Mutating a nanobody against a Neisseria DUF1579 protein

Target, a DUF1579 domain-containing protein from Neisseria (possibly a single domain): MSLTLKFVLTAGLLLLGFQAAAQDIPQAFQGKWAGRAEGKVSPKHIRALCAMGYDENAAMDNVDVSEDSGFYIEIGKKSIELKGWEWGAKYTKLNYRIYSPDKIAGTARVREEEPEQGTQIYNDNFEFSLNRGVLTQRFRDFSTDGSGKKVWRTRTLMRCK

Starting nanobody, numbered sequentially along the chain: QVQLVESGGGLVQAGGSLRLSCAASGRTSSIAIMGWFRQAPGKEREFVAAIKWSDGSTYYADSVKGRFTISRDNAKNTVYLQMNSLKPEDTAVYYCAAKGYSVHLFNLYNMRYWGQGTQVTVSS

All structures and outcomes here were predicted by computer, and none was measured in the laboratory.

1. Ser102Gly and Phe106Tyr altered the nanobody's CDR3 loop. Ser102 had grazed the target's Trp87, Glu112 and Glu114, while Phe106 lay against its Asp141, Phe142, Thr144 and Arg153 and made a backbone hydrogen bond to Asp141. When both mutations were introduced, predicted binding improved, and this variant became the running best. Tyr106 kept all the old contacts, Gly102 still touched little, and the binder's Tyr101 lost a hydrogen bond to the target's Glu38. The contacts do not explain the gain.

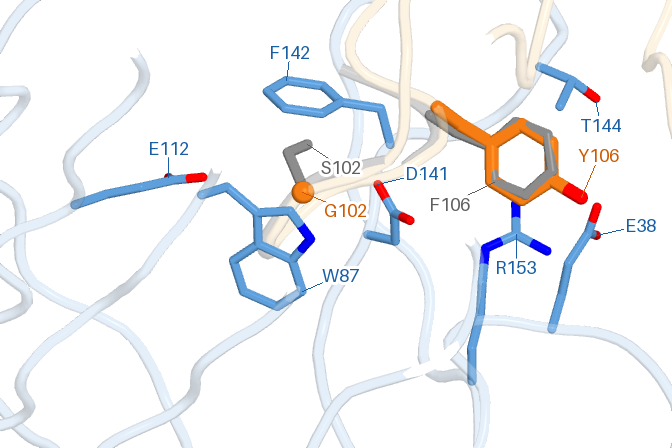
Phe106Tyr and Ser102Gly near the target's Trp87, Asp141, Phe142 and Arg153, with old side chains gray, new ones orange and target residues blue. Throughout, dashed lines are the polar contacts of just the one model drawn; the discussion ignores those that don't recur across predictions.

2. Ala32Ser, Lys52Arg and Leu105Gly spanned all three CDRs. Ala32 had no steady contact, Lys52 formed a salt bridge with the target's Glu38, and Leu105 rested on Glu38 while its backbone bonded to the target's Asp141. Predicted binding under these mutations was impaired. Ser32 only brushed Glu38, Arg52 touched it without a salt bridge, and Gly105 kept just the backbone bond. A looser hold on Glu38 may have outweighed new backbone bonds to the target's Arg155.

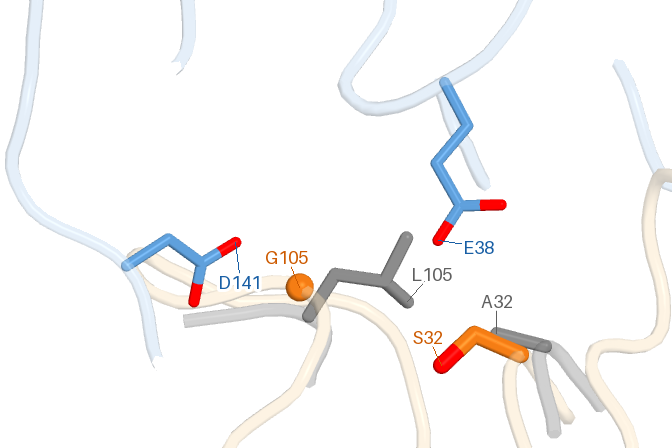
Leu105Gly and Ala32Ser with the target's Glu38 and Asp141.

3. Tyr106Asp and Tyr109Phe replaced the ring lying on the target's Asp141, Phe142, Thr144 and Arg153 and the tyrosine hydrogen-bonded to its Gly146 backbone. Following these mutations, the modelled complex was less stable. Asp106 formed a salt bridge with Arg153 but gave up the ring's packing and sat near the like-charged Asp141, while Phe109 lost the hydrogen bond. The new ion pair was probably poor compensation.

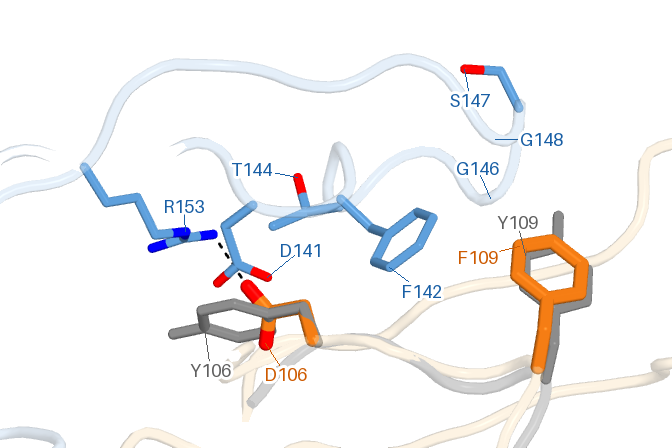
Tyr106Asp and Tyr109Phe with the target's Asp141, Phe142, Gly146 and Arg153.

4. Ser54Glu in CDR2 accompanied Leu105Met and Asn110Met in CDR3. Ser54 had hydrogen-bonded to the target's Glu38, Leu105 leaned on the same residue, and Asn110 skimmed the target's Gln117 and Gln120. Predicted affinity was lower than that of the running best. Met105 added packing on the target's Ala37 and Met110 on Gln120. Glu54 paired with the target's Arg36, but it also traded a hydrogen bond to Glu38 for a nearby like charge, a plausible cause of the loss.

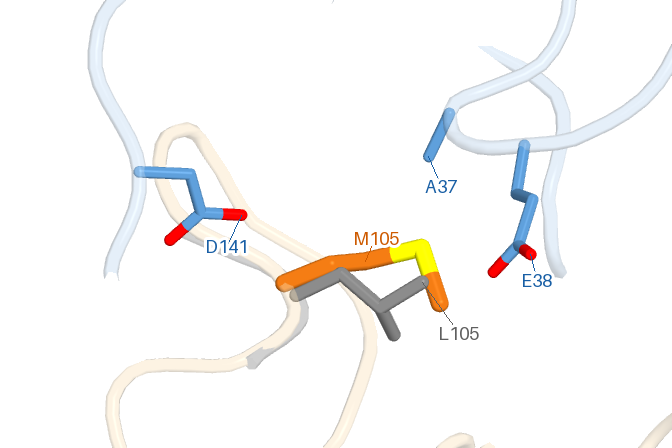
Leu105Met with the target's Ala37, Glu38 and Asp141.

5. Gly102Pro and Leu105Ile changed a glycine in light contact with the target's Trp87 and Glu112 and the leucine resting on its Glu38. With these in the running best, predicted binding weakened. Ile105 packed on the target's Ala37 instead, and the binder's Ser54 and Tyr109 lost their hydrogen bonds to Glu38 and Gly146. Proline and β-branched isoleucine both restrict the backbone, so the loop may have settled less comfortably.

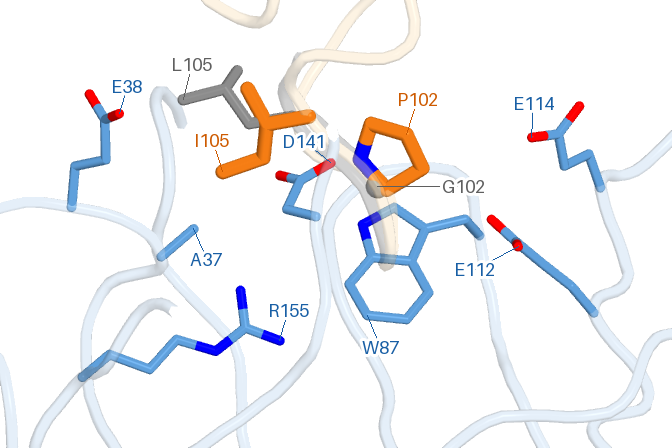
Leu105Ile and Gly102Pro with the target's Ala37, Glu38, Trp87 and Glu112.

6. Ser30Gly, Leu105Gly and Tyr106Gly put glycine in CDR1 and CDR3. The Ser30 backbone had bonded to the target's Asp68, while Leu105 and Tyr106 covered its Glu38 and the patch around Asp141. Predicted binding was severely impaired, and the variant could not be placed reliably on the target. Removing neighboring large side chains probably cost packing and made CDR3 too flexible.

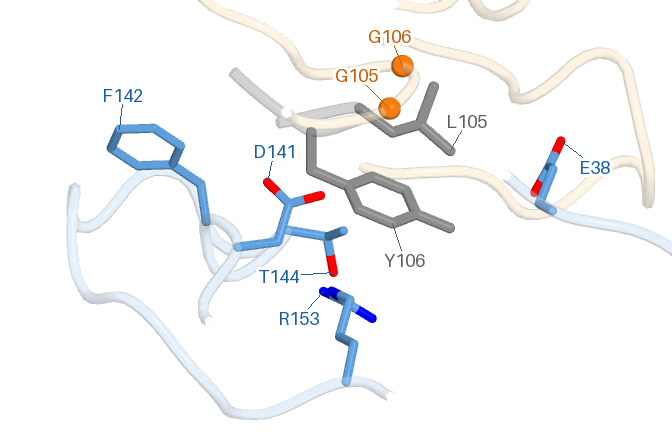
Tyr106Gly and Leu105Gly, laid onto the earlier design's pose, with the target's Glu38, Asp141, Phe142 and Arg153.

7. Gly102Ala and Tyr106Leu changed the glycine beside the target's Trp87 and the ring against its Phe142 and Arg153. Following these mutations, the complex was predicted to be far less stable. No trustworthy binding arrangement emerged. Leucine may be a poor substitute for a flat ring, or the added methyl at 102 may have disturbed the loop.

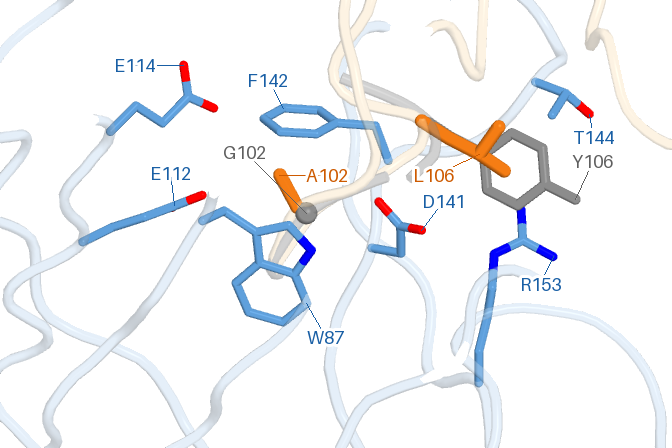
Tyr106Leu and Gly102Ala with the target's Trp87, Asp141, Phe142 and Arg153.

8. Val103Asn and Tyr106His replaced a CDR3 valine packed on the target's Trp87 and Glu112 and the tyrosine over its Asp141 patch. Predicted affinity was similar, and the running best was retained. Asn103 exchanged packing for a hydrogen bond to the target's Tyr122. His106 lost contact with Phe142 but still lay on Asp141, Thr144 and Arg153, and hydrogen-bonded to both charged residues. New polar bonds apparently offset the lost contacts, with a ring still filling position 106.

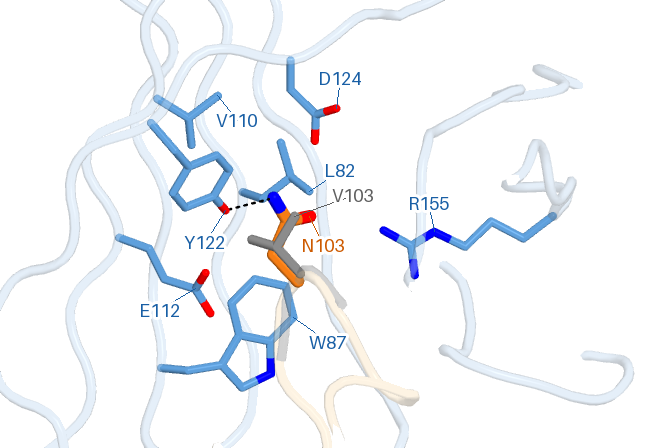
Val103Asn with the target's Trp87, Glu112 and Tyr122.

9. Ser29Asp and Tyr106Gly changed a CDR1 serine that grazed the target's Ser66 and Asp68 and the ring spanning its Asp141, Phe142, Thr144 and Arg153. When they were introduced, predicted binding weakened sharply. Asp29 found no steady partner, and Gly106 retained only the backbone bond to Asp141. Losing the ring was the likelier cause, although a negative charge near Asp68 could have contributed.

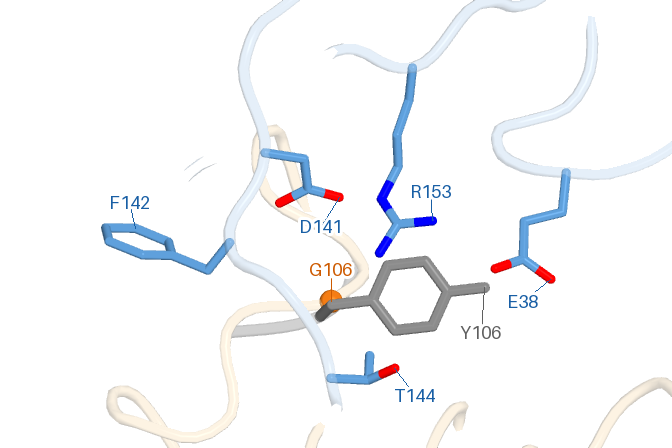
Tyr106Gly with the target's Asp141, Phe142, Thr144 and Arg153.

10. Leu105Phe and Asn107Tyr enlarged the CDR3 residues touching the target's Glu38 and Phe142, respectively. Predicted binding under this pair was impaired. The rings reached no new partners, while the binder's Arg27 lost its hold on the target's Asp68 and Trp85, and Val103 came away from Trp87. The extra bulk may have shifted the nanobody on the target.

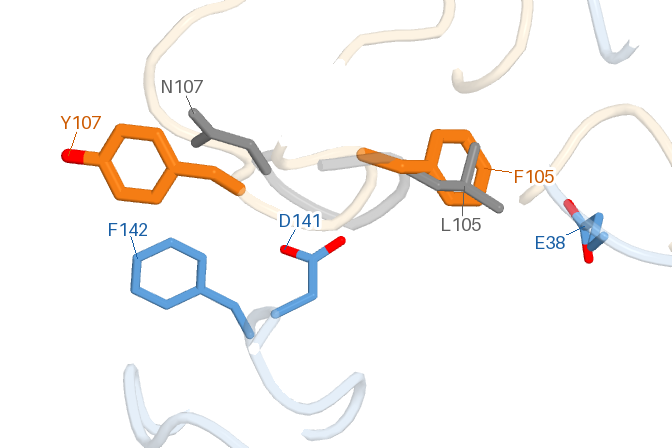
Leu105Phe and Asn107Tyr with the target's Glu38, Asp141 and Phe142.

11. Ser54Gly and Tyr101Arg replaced the serine bonded to the target's Glu38 and a CDR3 ring lying on its Ala37, Asp68 and Ser69. Following the mutations, the modelled complex was less stable. Gly54 made no steady contact, Arg101 merely brushed the target's Trp87 and Glu114, and salt bridges from the binder's Arg27 and Arg112 disappeared. Even on this acidic surface, a positive charge seemed unable to make up for a fitted ring and a hydrogen bond.

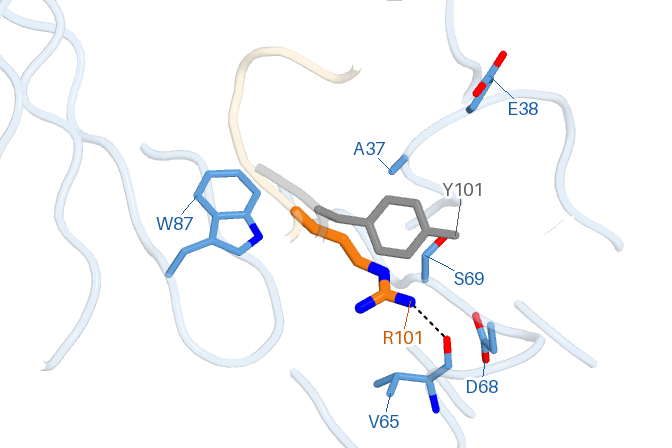
Tyr101Arg with the target's Ala37, Asp68, Ser69 and Trp87.

12. Val103Tyr and Tyr109Leu changed the valine on the target's Trp87 and Glu112 and the tyrosine contacting its Gly146 and Gly148. Predicted affinity was higher, and this variant became the running best. Tyr103 reached into a largely hydrophobic pocket formed by the target's Leu82, Trp87, Ala89, Tyr91 and Phe139, hydrogen-bonding to Tyr91 and, through its backbone, to Arg155. Leu109 lay on Gly146 without the old hydrogen bond. Filling the pocket probably drove the gain, though neither mutation was tested alone.

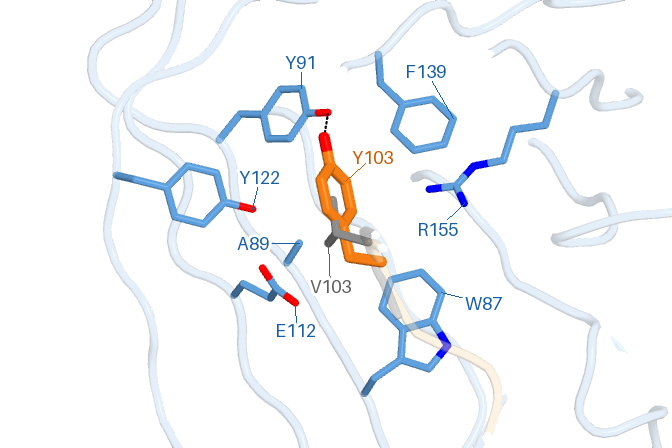
Val103Tyr with the target's Trp87, Ala89, Tyr91, Phe139 and Arg155.

13. Lys52Arg and Ser57Asp in CDR2 accompanied Asn107Asp in CDR3. Lys52 had been salt-bridged to the target's Glu38, Ser57 had no steady contact, and Asn107 touched the target's Phe142. When these were introduced, predicted binding improved, giving a new running best. Each new residue had the same contacts as the old, so the gain has no clear structural explanation. Arg52 did keep the salt bridge here, unlike in variant 2.

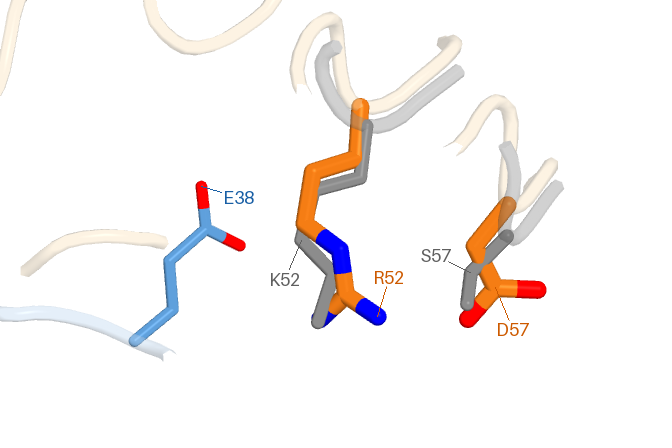
Lys52Arg and Ser57Asp with the target's Glu38.

14. Ser54Leu and Gly102Arg replaced the serine bonded to the target's Glu38 and the glycine skimming its Trp87, Glu114 and Arg155. Predicted binding under these mutations was greatly impaired, even though Arg102 formed a salt bridge with Glu114. Leu54 touched Glu38 but could not hydrogen-bond to it, and the binder's Asp55 came close to that same negative charge. An unfavorable setting for Glu38, or strain from replacing glycine, may have been responsible.

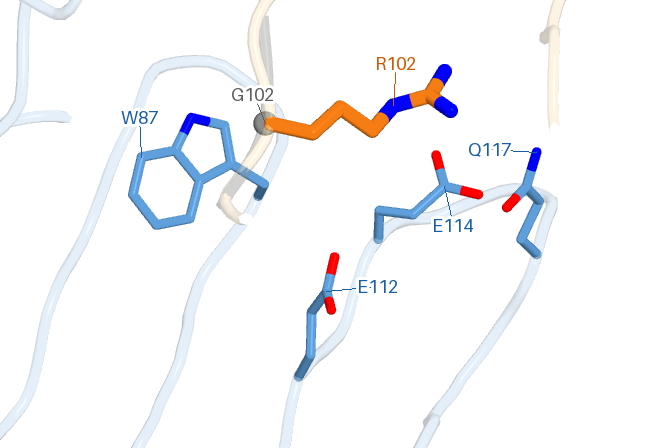
Gly102Arg with the target's Trp87, Glu112 and Glu114.

15. Arg52Lys, Leu109Gln and Arg112Leu changed the arginines salt-bridged to the target's Glu38 and Glu86, respectively, and a leucine that lightly touched its Gly146 loop. Following these mutations, the modelled complex was less stable. Lys52 kept its salt bridge and Gln109 bonded to the Gly146 backbone, but Leu112 left Glu86 to rest on the target's Glu116 and Gln117. That lost ion pair may have been costly, as may the loss of a hydrogen bond from the binder's Tyr101 to Glu38.

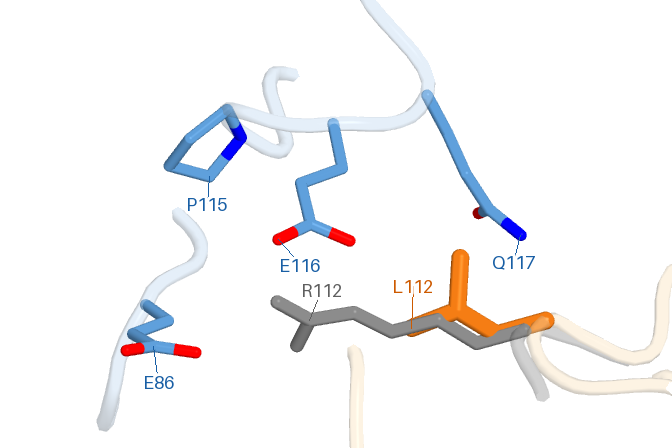
Arg112Leu with the target's Glu86, Glu116 and Gln117.

16. Ser30Val, Gly102Tyr and Tyr106Ser altered the serine whose backbone bonded to the target's Asp68, the glycine beside its Trp87 and the ring on its Asp141 patch. Predicted affinity was far lower than that of the running best, and the complex could not be modelled with confidence. Crowding at 102 and an emptied site at 106 were both plausible causes.

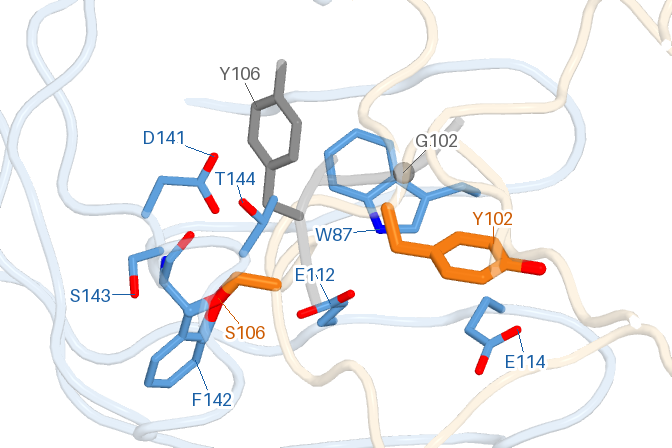
Tyr106Ser and Gly102Tyr with the target's Trp87, Glu114, Asp141 and Phe142.

17. Arg52Leu, Gly102Ser and Tyr103Phe changed the arginine paired with the target's Glu38, the glycine near its Trp87 and the pocket tyrosine bonded to its Tyr91. When they were introduced, predicted binding weakened greatly. Leu52 could form no salt bridge, and Ser102 touched little. Phe103 stayed in the pocket but lost the bonds to the target's Tyr91 and Arg155 and the contact with Phe139. Nonpolar packing apparently could not replace these polar interactions.

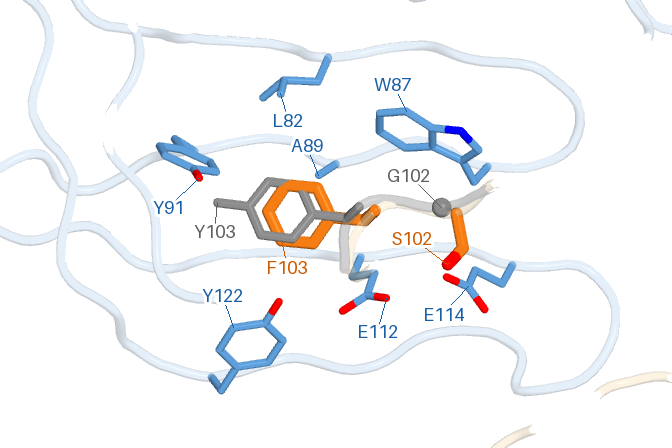
Tyr103Phe and Gly102Ser with the target's Leu82, Trp87, Ala89 and Tyr91.

18. Tyr103Trp and Tyr106Phe changed the rings in the target's Tyr91 pocket and on its Asp141 patch. Predicted binding under this pair was severely impaired. Phe106 kept the tyrosine's contacts. Trp103 packed widely and bonded to the target's Tyr122, but lost the bonds to Tyr91 and Arg155, while the binder's Tyr101 lost its bond to Glu38. The bulkier indole probably suited the pocket less well, though the missing hydroxyl at 106 may also have mattered.

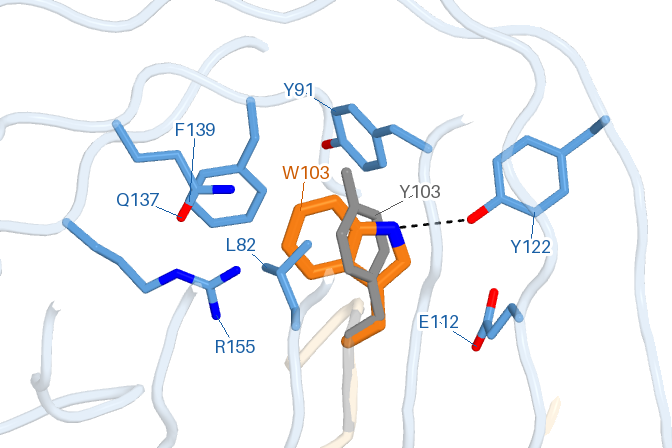
Tyr103Trp with the target's Leu82, Tyr91, Tyr122, Phe139 and Arg155.

The best design overall was variant 13, which carried Lys52Arg, Ser57Asp, Ser102Gly, Val103Tyr, Phe106Tyr, Asn107Asp and Tyr109Leu. Its interface was modelled with confidence, and it was predicted to bind far better than the starting nanobody.

Final sequence: QVQLVESGGGLVQAGGSLRLSCAASGRTSSIAIMGWFRQAPGKEREFVAAIRWSDGDTYYADSVKGRFTISRDNAKNTVYLQMNSLKPEDTAVYYCAAKGYGYHLYDLLNMRYWGQGTQVTVSS

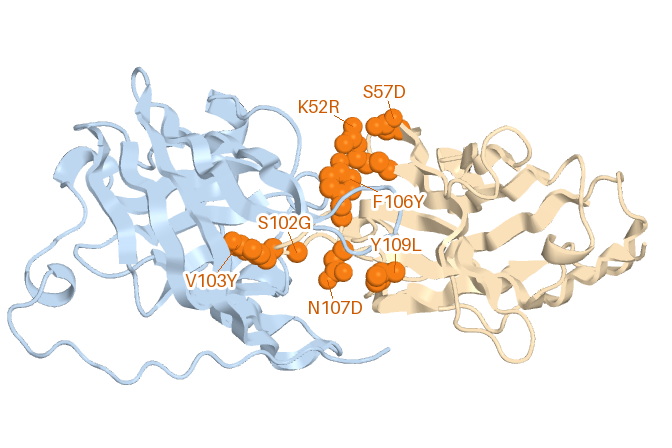
The whole final complex, with the target pale blue, the binder pale orange and the side chains that differ from the start as orange spheres.

Because mutations were always made in groups, preferences at single positions remain inferences. The predictions favored an interface carried by the binder's CDR3. Position 103 did best with tyrosine, which both filled the pocket around the target's Trp87 and bonded to Tyr91. Position 106 called for a flat ring over the target's Asp141 and Arg153, with tyrosine favored and histidine apparently tolerated. The predictions also favored glycine at 102, leucine at 105 and tyrosine at 101. The binder's His104, never varied, lay against the target's Tyr122, Asp141 and Phe142.

Around this core, the predictions favored partners for the target's acidic residues: a positive side chain at binder position 52 and serine at 54 for Glu38, and arginine at 112 for Glu86. They disfavored small or aliphatic residues at 106, phenylalanine or tryptophan at 103, extra bulk at 102 or 105, and negative charge beside the target's Glu38 or Asp141. A new salt bridge did not rescue variants that gave up existing packing or hydrogen bonds.